Mutating a minibinder against a MarR family transcription regulator, one step at a time

The target is a MarR family transcription regulator, possibly a single domain of the full protein.

Target sequence: MSEQESYYKKKQDPSLKLFVVLTKAQRSVADLVRDDIQRYGLNPTEFGVLELLYHEGEQPLQKIGEKILLASGSITYVVDKLEKKEYLERIPCPNDRRITFASITEKGREFLNDIFPDHWKQIERITGGLTDEEKVQAIELLKKLGKNTEGNQD

Starting binder, the first baseline: SRAERRRELLRRLDEAAEAGDAEGFIEALRELRELDPNGITEDEARRLLENAREIARAGPSEEDYDKMMDLILDYVGAVFVLEQIAERMYEPEQ

The two are predicted to dock like this:
């Protein structure tokens, strides 16, 4: 097989084409979602911490860091920023000086409630290149693809 | 090429962290983000956070520390938190 024939076959391979298309689509969608979150005045990490507290309730800073995969120094910085905006508050543990809880404030909860509907509409716009039927088909295919990769990890 | 530029920027980030050079780190990170805004891997994101810890030990100015952390957390947030946000916001009751 000549070098030219081998190269041509690789360019036509649906496995390689699928990898390229999947990678580009994910990057495009994620960029637009990040831009939407930033319009609300928070970066994605700040938004993620606040949203975690909204859904799961108050918890220790260390636990928050573990759930969002951030080291203790980074989680402290994020909590400082959100506390300055009055979206969360620190609650010291009286029996252990090493433990501090973060709790979402009423202002933080109202902020998220105000923006959730618009954020959902923006996700609809971002994915609007597909019809509802095409979205259902894509979800099915992507779940099948993802399940196979989990098996390879075992 | 773009791949060579990307490798050079990652090397500059490591070197800046080793030197405790917050300003050099911020410059290289800003350039990397412009070059590859959504392409950072999990391993690279973890390395950026470790580099920030190294720079913090060197005692940077408060302004430089804030700039560095804001830029890192914006850039790595897409890797670590966007999926978790989606799962909680869009599929809260599975």
């Amino acid at each position: 097989m000549s070098e030219q024939e081998s190269y041509y076959k690789k360019k036509q391979d649906p496995s390689l084409k699928l990898f390229v298309v999947l990678t580009k689509a994910q990057r495009s969608v994620a960029d637009l979602v990040r831009d939407d979150i930033q319009r609300y005045g928070l970066n994605p990490t700040e938004f993620g911490v606040l949203e975690l507290l909204y859904h799961e309730g108050e918890q220790p800073l260390q636990k928050i860091g573990e759930k969002i995969l951030l080291a203790s120094g980074s989680i402290t910085y994020v909590v400082d920023k959100l506390e300055k905006k009055e979206y969360l508050e620190r609650i010291p543990c009286p029996n252990d000086r090493r433990i501090t809880f973060a709790s979402i404030t009423e202002k933080g909860r109202e902020f998220l409630n105000d923006i959730f509907p618009d954020h959902w509409k923006q996700i609809e716009r971002i994915t609007g290149g597909l019809t509802d039927e095409e979205k259902v088909q894509a979800i099915e295919l992507l779940k099948k693809l993802g399940k196979n990769t989990e098996g390879n990890q075992d | 090429s773009r791949a060579e530029r990307r490798r050079e920027l990652l090397r500059r980030l490591d070197e800046a962290a080793e030197a405790g050079d917050a300003e050099g780190f911020i410059e290289a990170l800003r350039e990397l983000r412009e070059l590859d805004p959504n392409g950072i891997t999990e391993d690279e994101a973890r390395r950026l956070l470790e580099n920030a810890r190294e720079i913090a030990r060197a005692g940077p100015s408060e302004e430089d520390y804030d700039k560095m952390m804001d830029l890192i957390l914006d850039y790595v947030g897409a890797v670590f938190v966007l999926e978790q946000i989606a799962e909680r916001m869009y599929e809260p009751e599975q």

Everything below, structures and outcomes alike, is computed, and none of it has been measured in an assay.

1. The first mutant is L73Q + R88K, and it is a far poorer predicted binder than the starting design. Both residues sit on the binder's helix 4. In the baseline, Leu73 packs on the target's Thr45, Leu70, Tyr77 and Val78, while its backbone hydrogen-bonds to Thr45. Arg88 packs on the target's Glu51, Leu52 and His55 and forms a salt bridge with Glu51. The mutant cannot be placed on the target with confidence, so there are no new contacts to read. Gln is polar where Leu was greasy, which probably suits this mostly nonpolar pocket badly. Lys keeps the positive charge of Arg, but the two mutations came together and their effects cannot be separated. The baseline stays.

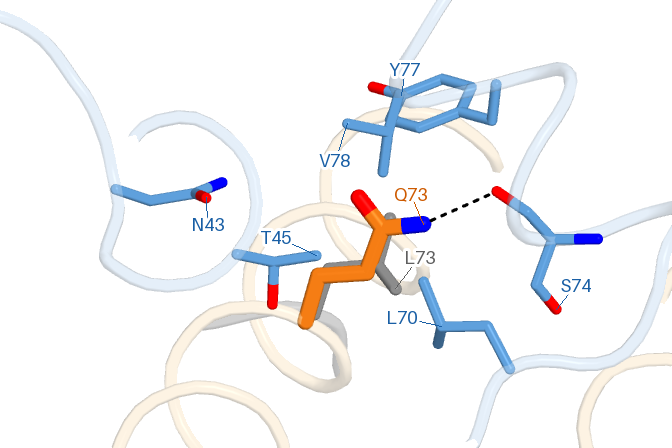
Close-up of L73Q, with the old side chain in gray, the new one in orange and target residues, including Thr45, Leu70, Tyr77 and Val78, in blue. Dashes in these pictures mark polar contacts in a single prediction; some don't hold up in repeat predictions, and the text doesn't count them.

2. Next comes I40Y + F80E, for which predicted binding is reduced. Ile40 lies in the loop between the binder's helices 2 and 3 and has no steady contact with the target. Phe80, on helix 4, packs on the target's Leu69. Again the model gives no trustworthy placement of the mutant, so what Tyr40 and Glu80 do is unknown. A likely contributor is the swap of a large aromatic for a charged side chain beside a leucine, though I40Y was not tested apart from it. The baseline is still the starting design.

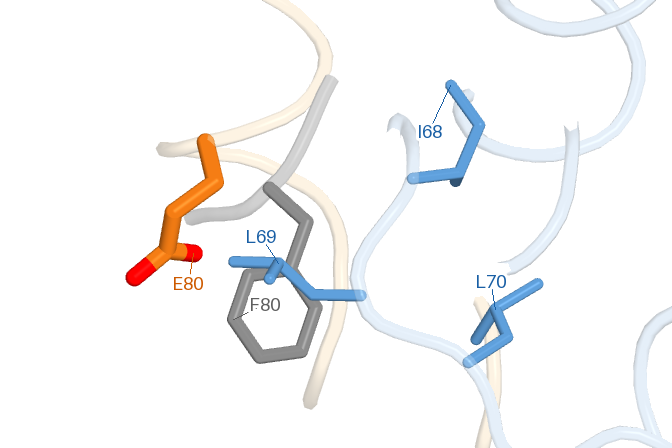
Close-up of F80E near the target's Ile68, Leu69 and Leu70.

3. The third mutant, G39K, leaves predicted binding about unchanged. Gly39 is in the same loop and makes only marginal contact with the target's Arg27. Lys39 makes no steady contact at all. Nearby, the binder's Asn38 loses its hydrogen bond to the target's Asp31, and the binder's Arg2 comes close to Arg27, a pairing of like charges. Elsewhere, Leu49 gains packing on Ser74 and Val81 on Gly48. The small gains and losses may roughly cancel. The baseline does not change.

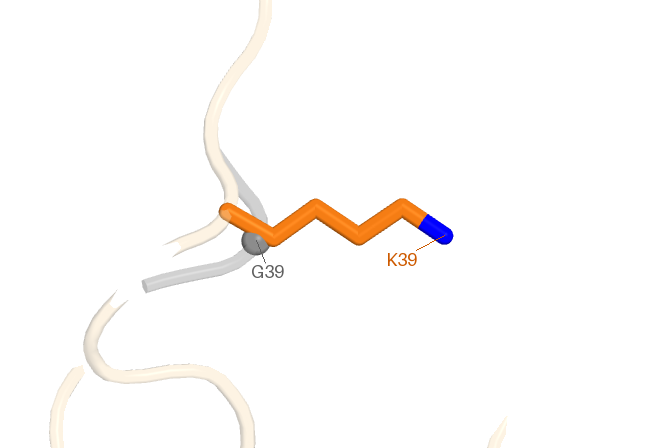
Close-up of G39K, with the old binder laid onto the new pose and no target residue close enough to be drawn.

4. D74S + Q84M is predicted to be neutral overall. Both positions are on helix 4. Asp74 hydrogen-bonds to the target's Gln38, and its replacement, Ser74, has only faint contact with Gln38, Asn43 and Pro44. The Gln84 side chain hydrogen-bonds to the backbone of the target's Lys67, whereas Met84 packs on Lys67 and Ile68. Two polar contacts are therefore lost and some nonpolar packing is gained, which may be an even trade. As the mutations were made together, one could still be hiding the effect of the other. The starting design remains the baseline.

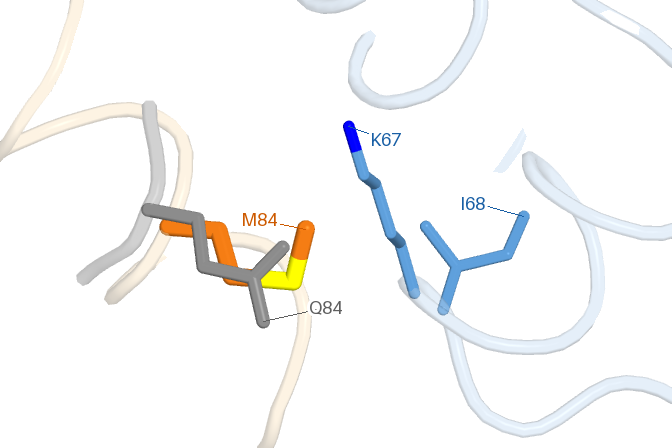
Close-up of Q84M beside the target's Lys67 and Ile68.

5. L73F + D74R is expected to be a much weaker binder. It returns to Leu73, with its packing on Thr45, Leu70, Tyr77 and Val78, and to Asp74, with its hydrogen bond to Gln38 of the target. Neither new side chain can be followed, because the mutant has no reliable predicted pose. Phe is nonpolar like Leu but bulkier, so it may not fit the space Leu73 fills. Arg74 also reverses a charge close to the target's Arg34, and either mutation could be responsible. The baseline stays as it was.

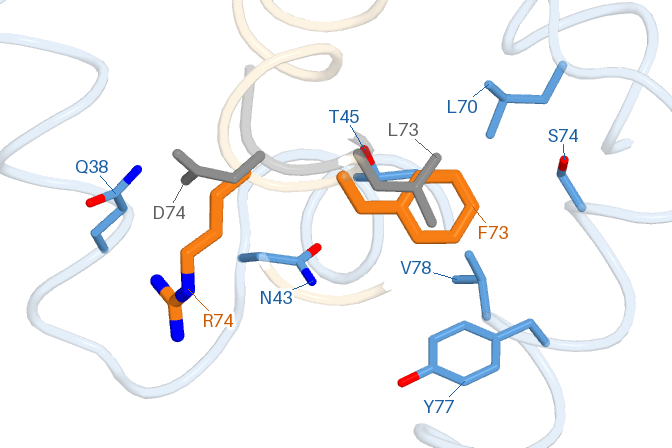
Close-up of L73F and D74R, with target residues including Gln38, Thr45, Leu70, Tyr77 and Val78.

6. With N38Y, predicted binding is improved. In the loop before helix 3, Asn38 packs on the target's Arg27, hydrogen-bonds to that residue's backbone, and also hydrogen-bonds to Asp31 and Arg34. Tyr38 packs on Arg27 and Ala30 and hydrogen-bonds to both the side chain and the backbone of Asp31. Tyr combines an aromatic ring with a hydroxyl, so it can probably cover more of this surface while keeping a polar link to Asp31. Pro37 and Leu82 of the binder also gain packing, on Arg27 and Val33. N38Y is carried forward as the new baseline.

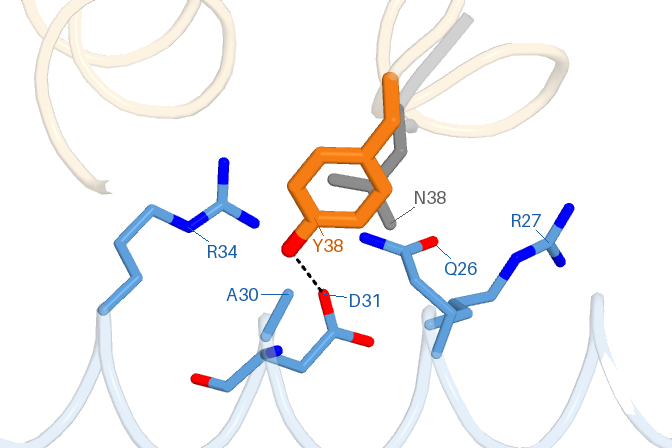
Close-up of N38Y, with the old binder laid onto the new pose, near the target's Arg27, Ala30, Asp31 and Arg34.

7. K67E + A78K, added to N38Y, is a better predicted binder. Both mutations are on helix 4. Residue 67 has no steady contact with the target as either Lys or Glu. At 78, Ala has only slight contact with the target's Arg34 and Pro44, while Lys forms a salt bridge with Asp31 and packs on Arg34. The new pairing of opposite charges is a plausible source of the gain, but K67E was never tested alone, so its share is unknown. This mutant becomes the baseline, with Tyr38, Glu67 and Lys78.

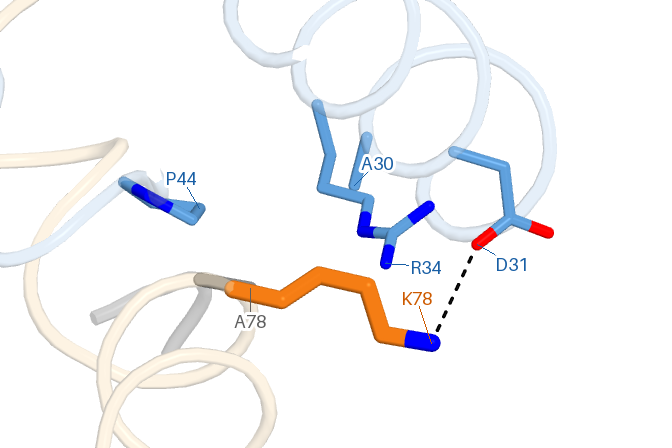
Close-up of A78K near the target's Ala30, Asp31, Arg34 and Pro44.

8. K78Y revisits the same position, and predicted binding is weaker. Lys78 has its salt bridge with the target's Asp31 and its packing on Arg34. Tyr78 packs on Ala30, Asp31 and Arg34 and hydrogen-bonds to Asp31, so it is hardly short of contacts. What it lacks is a positive charge to pair with Asp31, which may be why it falls behind. Two other binder residues also lose packing, Met69 on Ser74 and Leu82 on Pro44. Lys78 stays in the baseline.

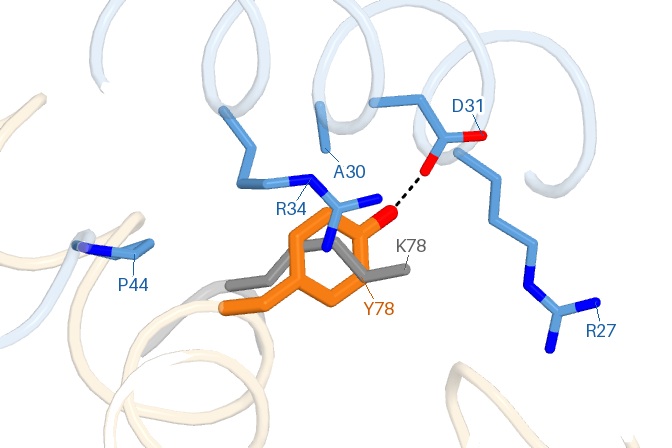
Close-up of K78Y near the target's Arg27, Ala30, Asp31, Arg34 and Pro44.

9. Q84E is predicted to be neutral. The Gln84 side chain hydrogen-bonds to the backbone of the target's Lys67, and Glu84 keeps only a marginal contact with that residue. Losing the hydrogen bond has no clear predicted cost, which suggests that it contributes little. The baseline keeps Gln84.

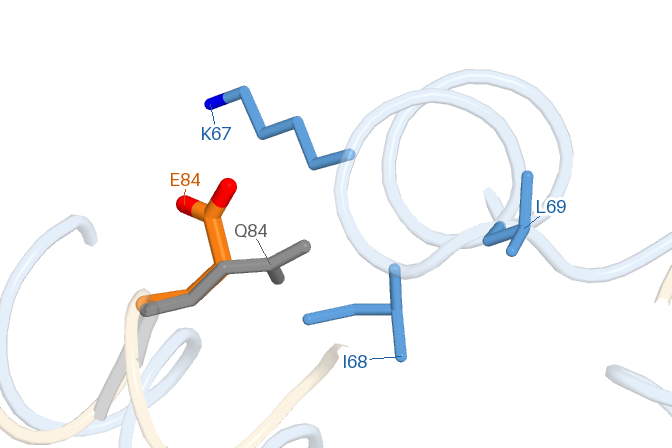
Close-up of Q84E near the target's Lys67, Ile68 and Leu69.

10. Y38Q is strongly deleterious in the prediction. In the current baseline, Tyr38 packs on the target's Arg27 and Asp31 and hydrogen-bonds to Asp31. Gln38 still packs on Arg27 but loses its contacts with Asp31. Gln is polar but has no aromatic ring, so it probably covers this patch less well. Farther along the binder, the backbone hydrogen bond from Gly77 to Thr45 and the packing of Leu82 on Pro44 also disappear. Tyr38 is retained.

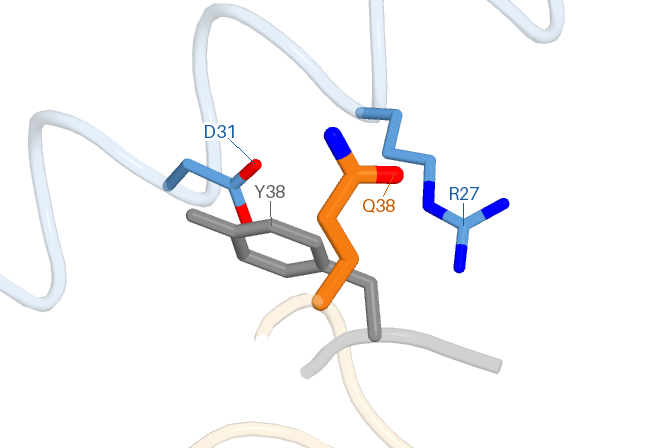
Close-up of Y38Q, with the old binder laid onto the new pose, near the target's Arg27 and Asp31.

11. E83P is predicted to be beneficial. Residue 83 is on helix 4 and has no steady contact with the target, either as Glu or as Pro. The contacts therefore do not explain the gain. It is also a surprising one, since proline is usually a poor fit within a helix. The mutation joins the baseline, which now carries Tyr38, Glu67, Lys78 and Pro83.

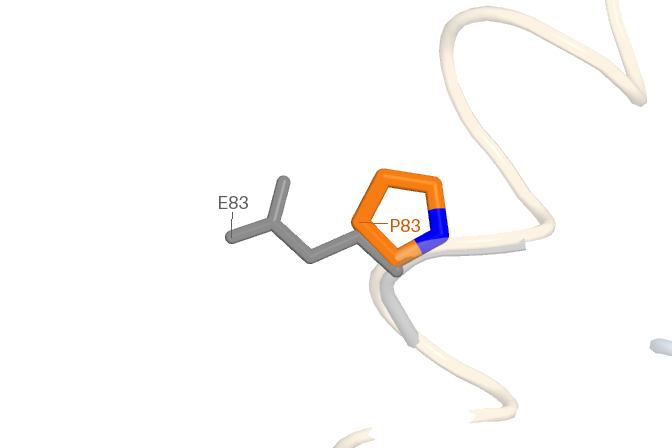
Close-up of E83P, with no target residue close enough to be drawn.

12. L82A is expected to be a weaker binder. From helix 4, Leu82 packs on the target's Ala30, Val33 and Arg34, and Ala82 has no steady contact with the target. The smaller side chain probably gives up nonpolar packing that Leu supplied. Lys78 also loses its salt bridge with Asp31 and its packing on Arg34, although Tyr38 gains packing on Ala30. The baseline keeps Leu82.

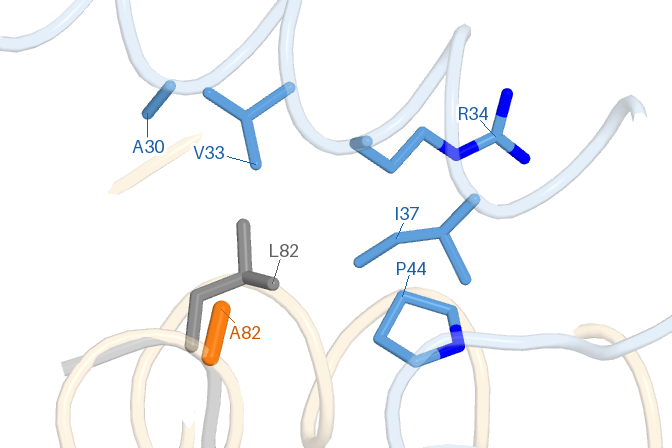
Close-up of L82A near the target's Ala30, Val33, Arg34, Ile37 and Pro44.

13. V81L + R88M is a poorer predicted binder. Both residues are on helix 4. Val81 packs on the target's Thr45 and Ile68, and Leu81 does the same. Arg88 packs on Glu51, Leu52 and Glu56 and forms a salt bridge with Glu51, while Met88 packs only on Leu52. Met has no charge to offer the acidic Glu51, so the lost salt bridge is a reasonable suspect, but the pair was not split. The baseline stands.

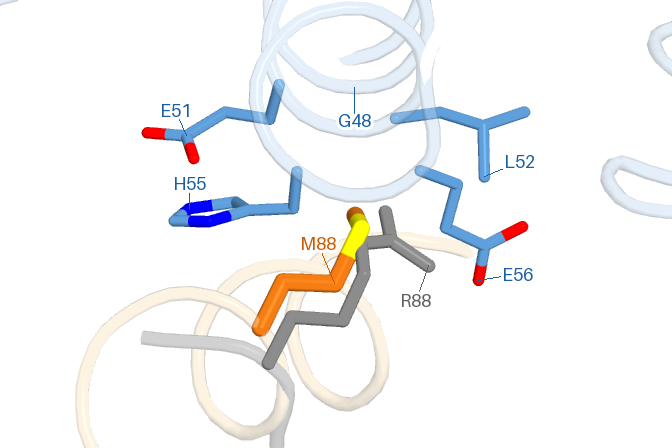
Close-up of R88M near the target's Gly48, Glu51, Leu52, His55 and Glu56.

14. L49F leaves predicted binding essentially the same. Leu49, on helix 3, packs on the target's Leu70 and Ser74, and Phe49 packs on the same two residues. Both side chains are nonpolar, and this spot seems able to accept either. Leu49 remains in the baseline.

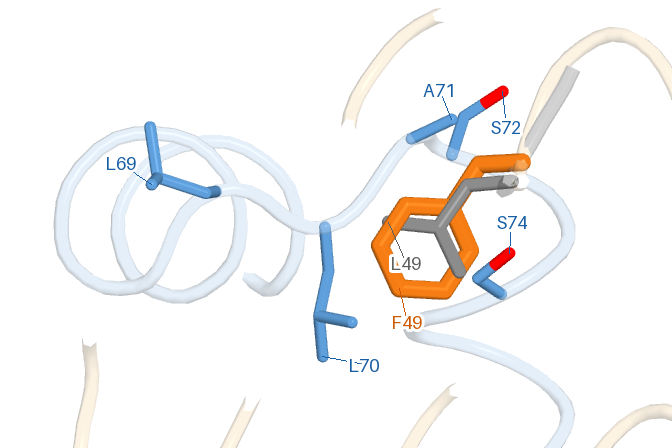
Close-up of L49F near target residues including Leu69, Leu70 and Ser74.

15. A19E makes no clear difference to predicted binding. Position 19 is on helix 1, and neither Ala nor Glu has a steady contact with the target there. With no contact gained or lost at this site, a neutral result is unsurprising. The baseline keeps Ala19.

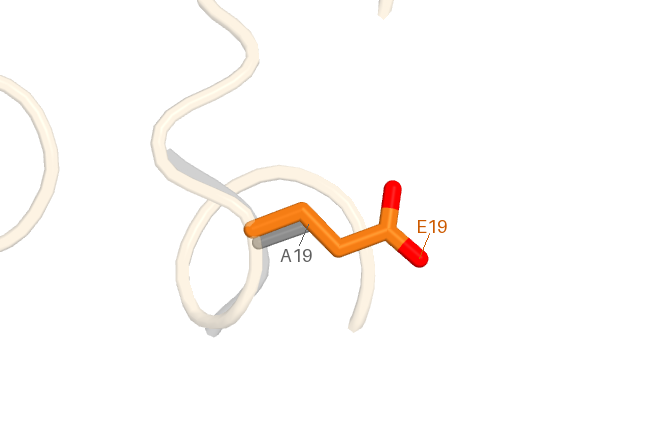
Close-up of A19E, with no target residue close enough to be drawn.

The best design overall is therefore the start plus N38Y, K67E, A78K and E83P, and it is a far better predicted binder than the starting design.

Final binder: SRAERRRELLRRLDEAAEAGDAEGFIEALRELRELDPYGITEDEARRLLENAREIARAGPSEEDYDEMMDLILDYVGKVFVLPQIAERMYEPEQ

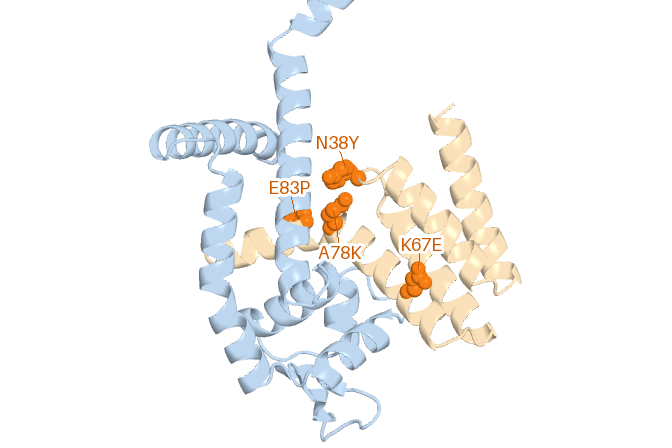
The whole final complex, with the target in pale blue, the binder in pale orange, and the side chains that differ from the start as orange spheres.

What does this target want from a binder? The predictions favor a helix 4 that carries most of the interface, helped by the loop before helix 3. In that loop, position 38 does best with Tyr, which reaches Arg27 and Asp31 of the target, and both Asn and Gln rank lower. Position 78 favors Lys, whose positive charge can meet Asp31. Lys beats Tyr there directly, but its advantage over Ala was seen only alongside K67E.

Position 82 needs a nonpolar side chain larger than Ala to pack on Ala30, Val33 and Arg34. Leu73 is best left alone, since both mutants that changed it fared far worse, though each carried a second mutation. With similar caution, the predictions favor keeping Phe80 against Leu69 and Arg88 against Glu51. Positions 49 and 84 look more tolerant.

The main things to avoid are losing charge partners for Asp31 and Glu51 and trimming the nonpolar side chains that face the target. The gain from E83P is a reminder that contacts do not account for everything.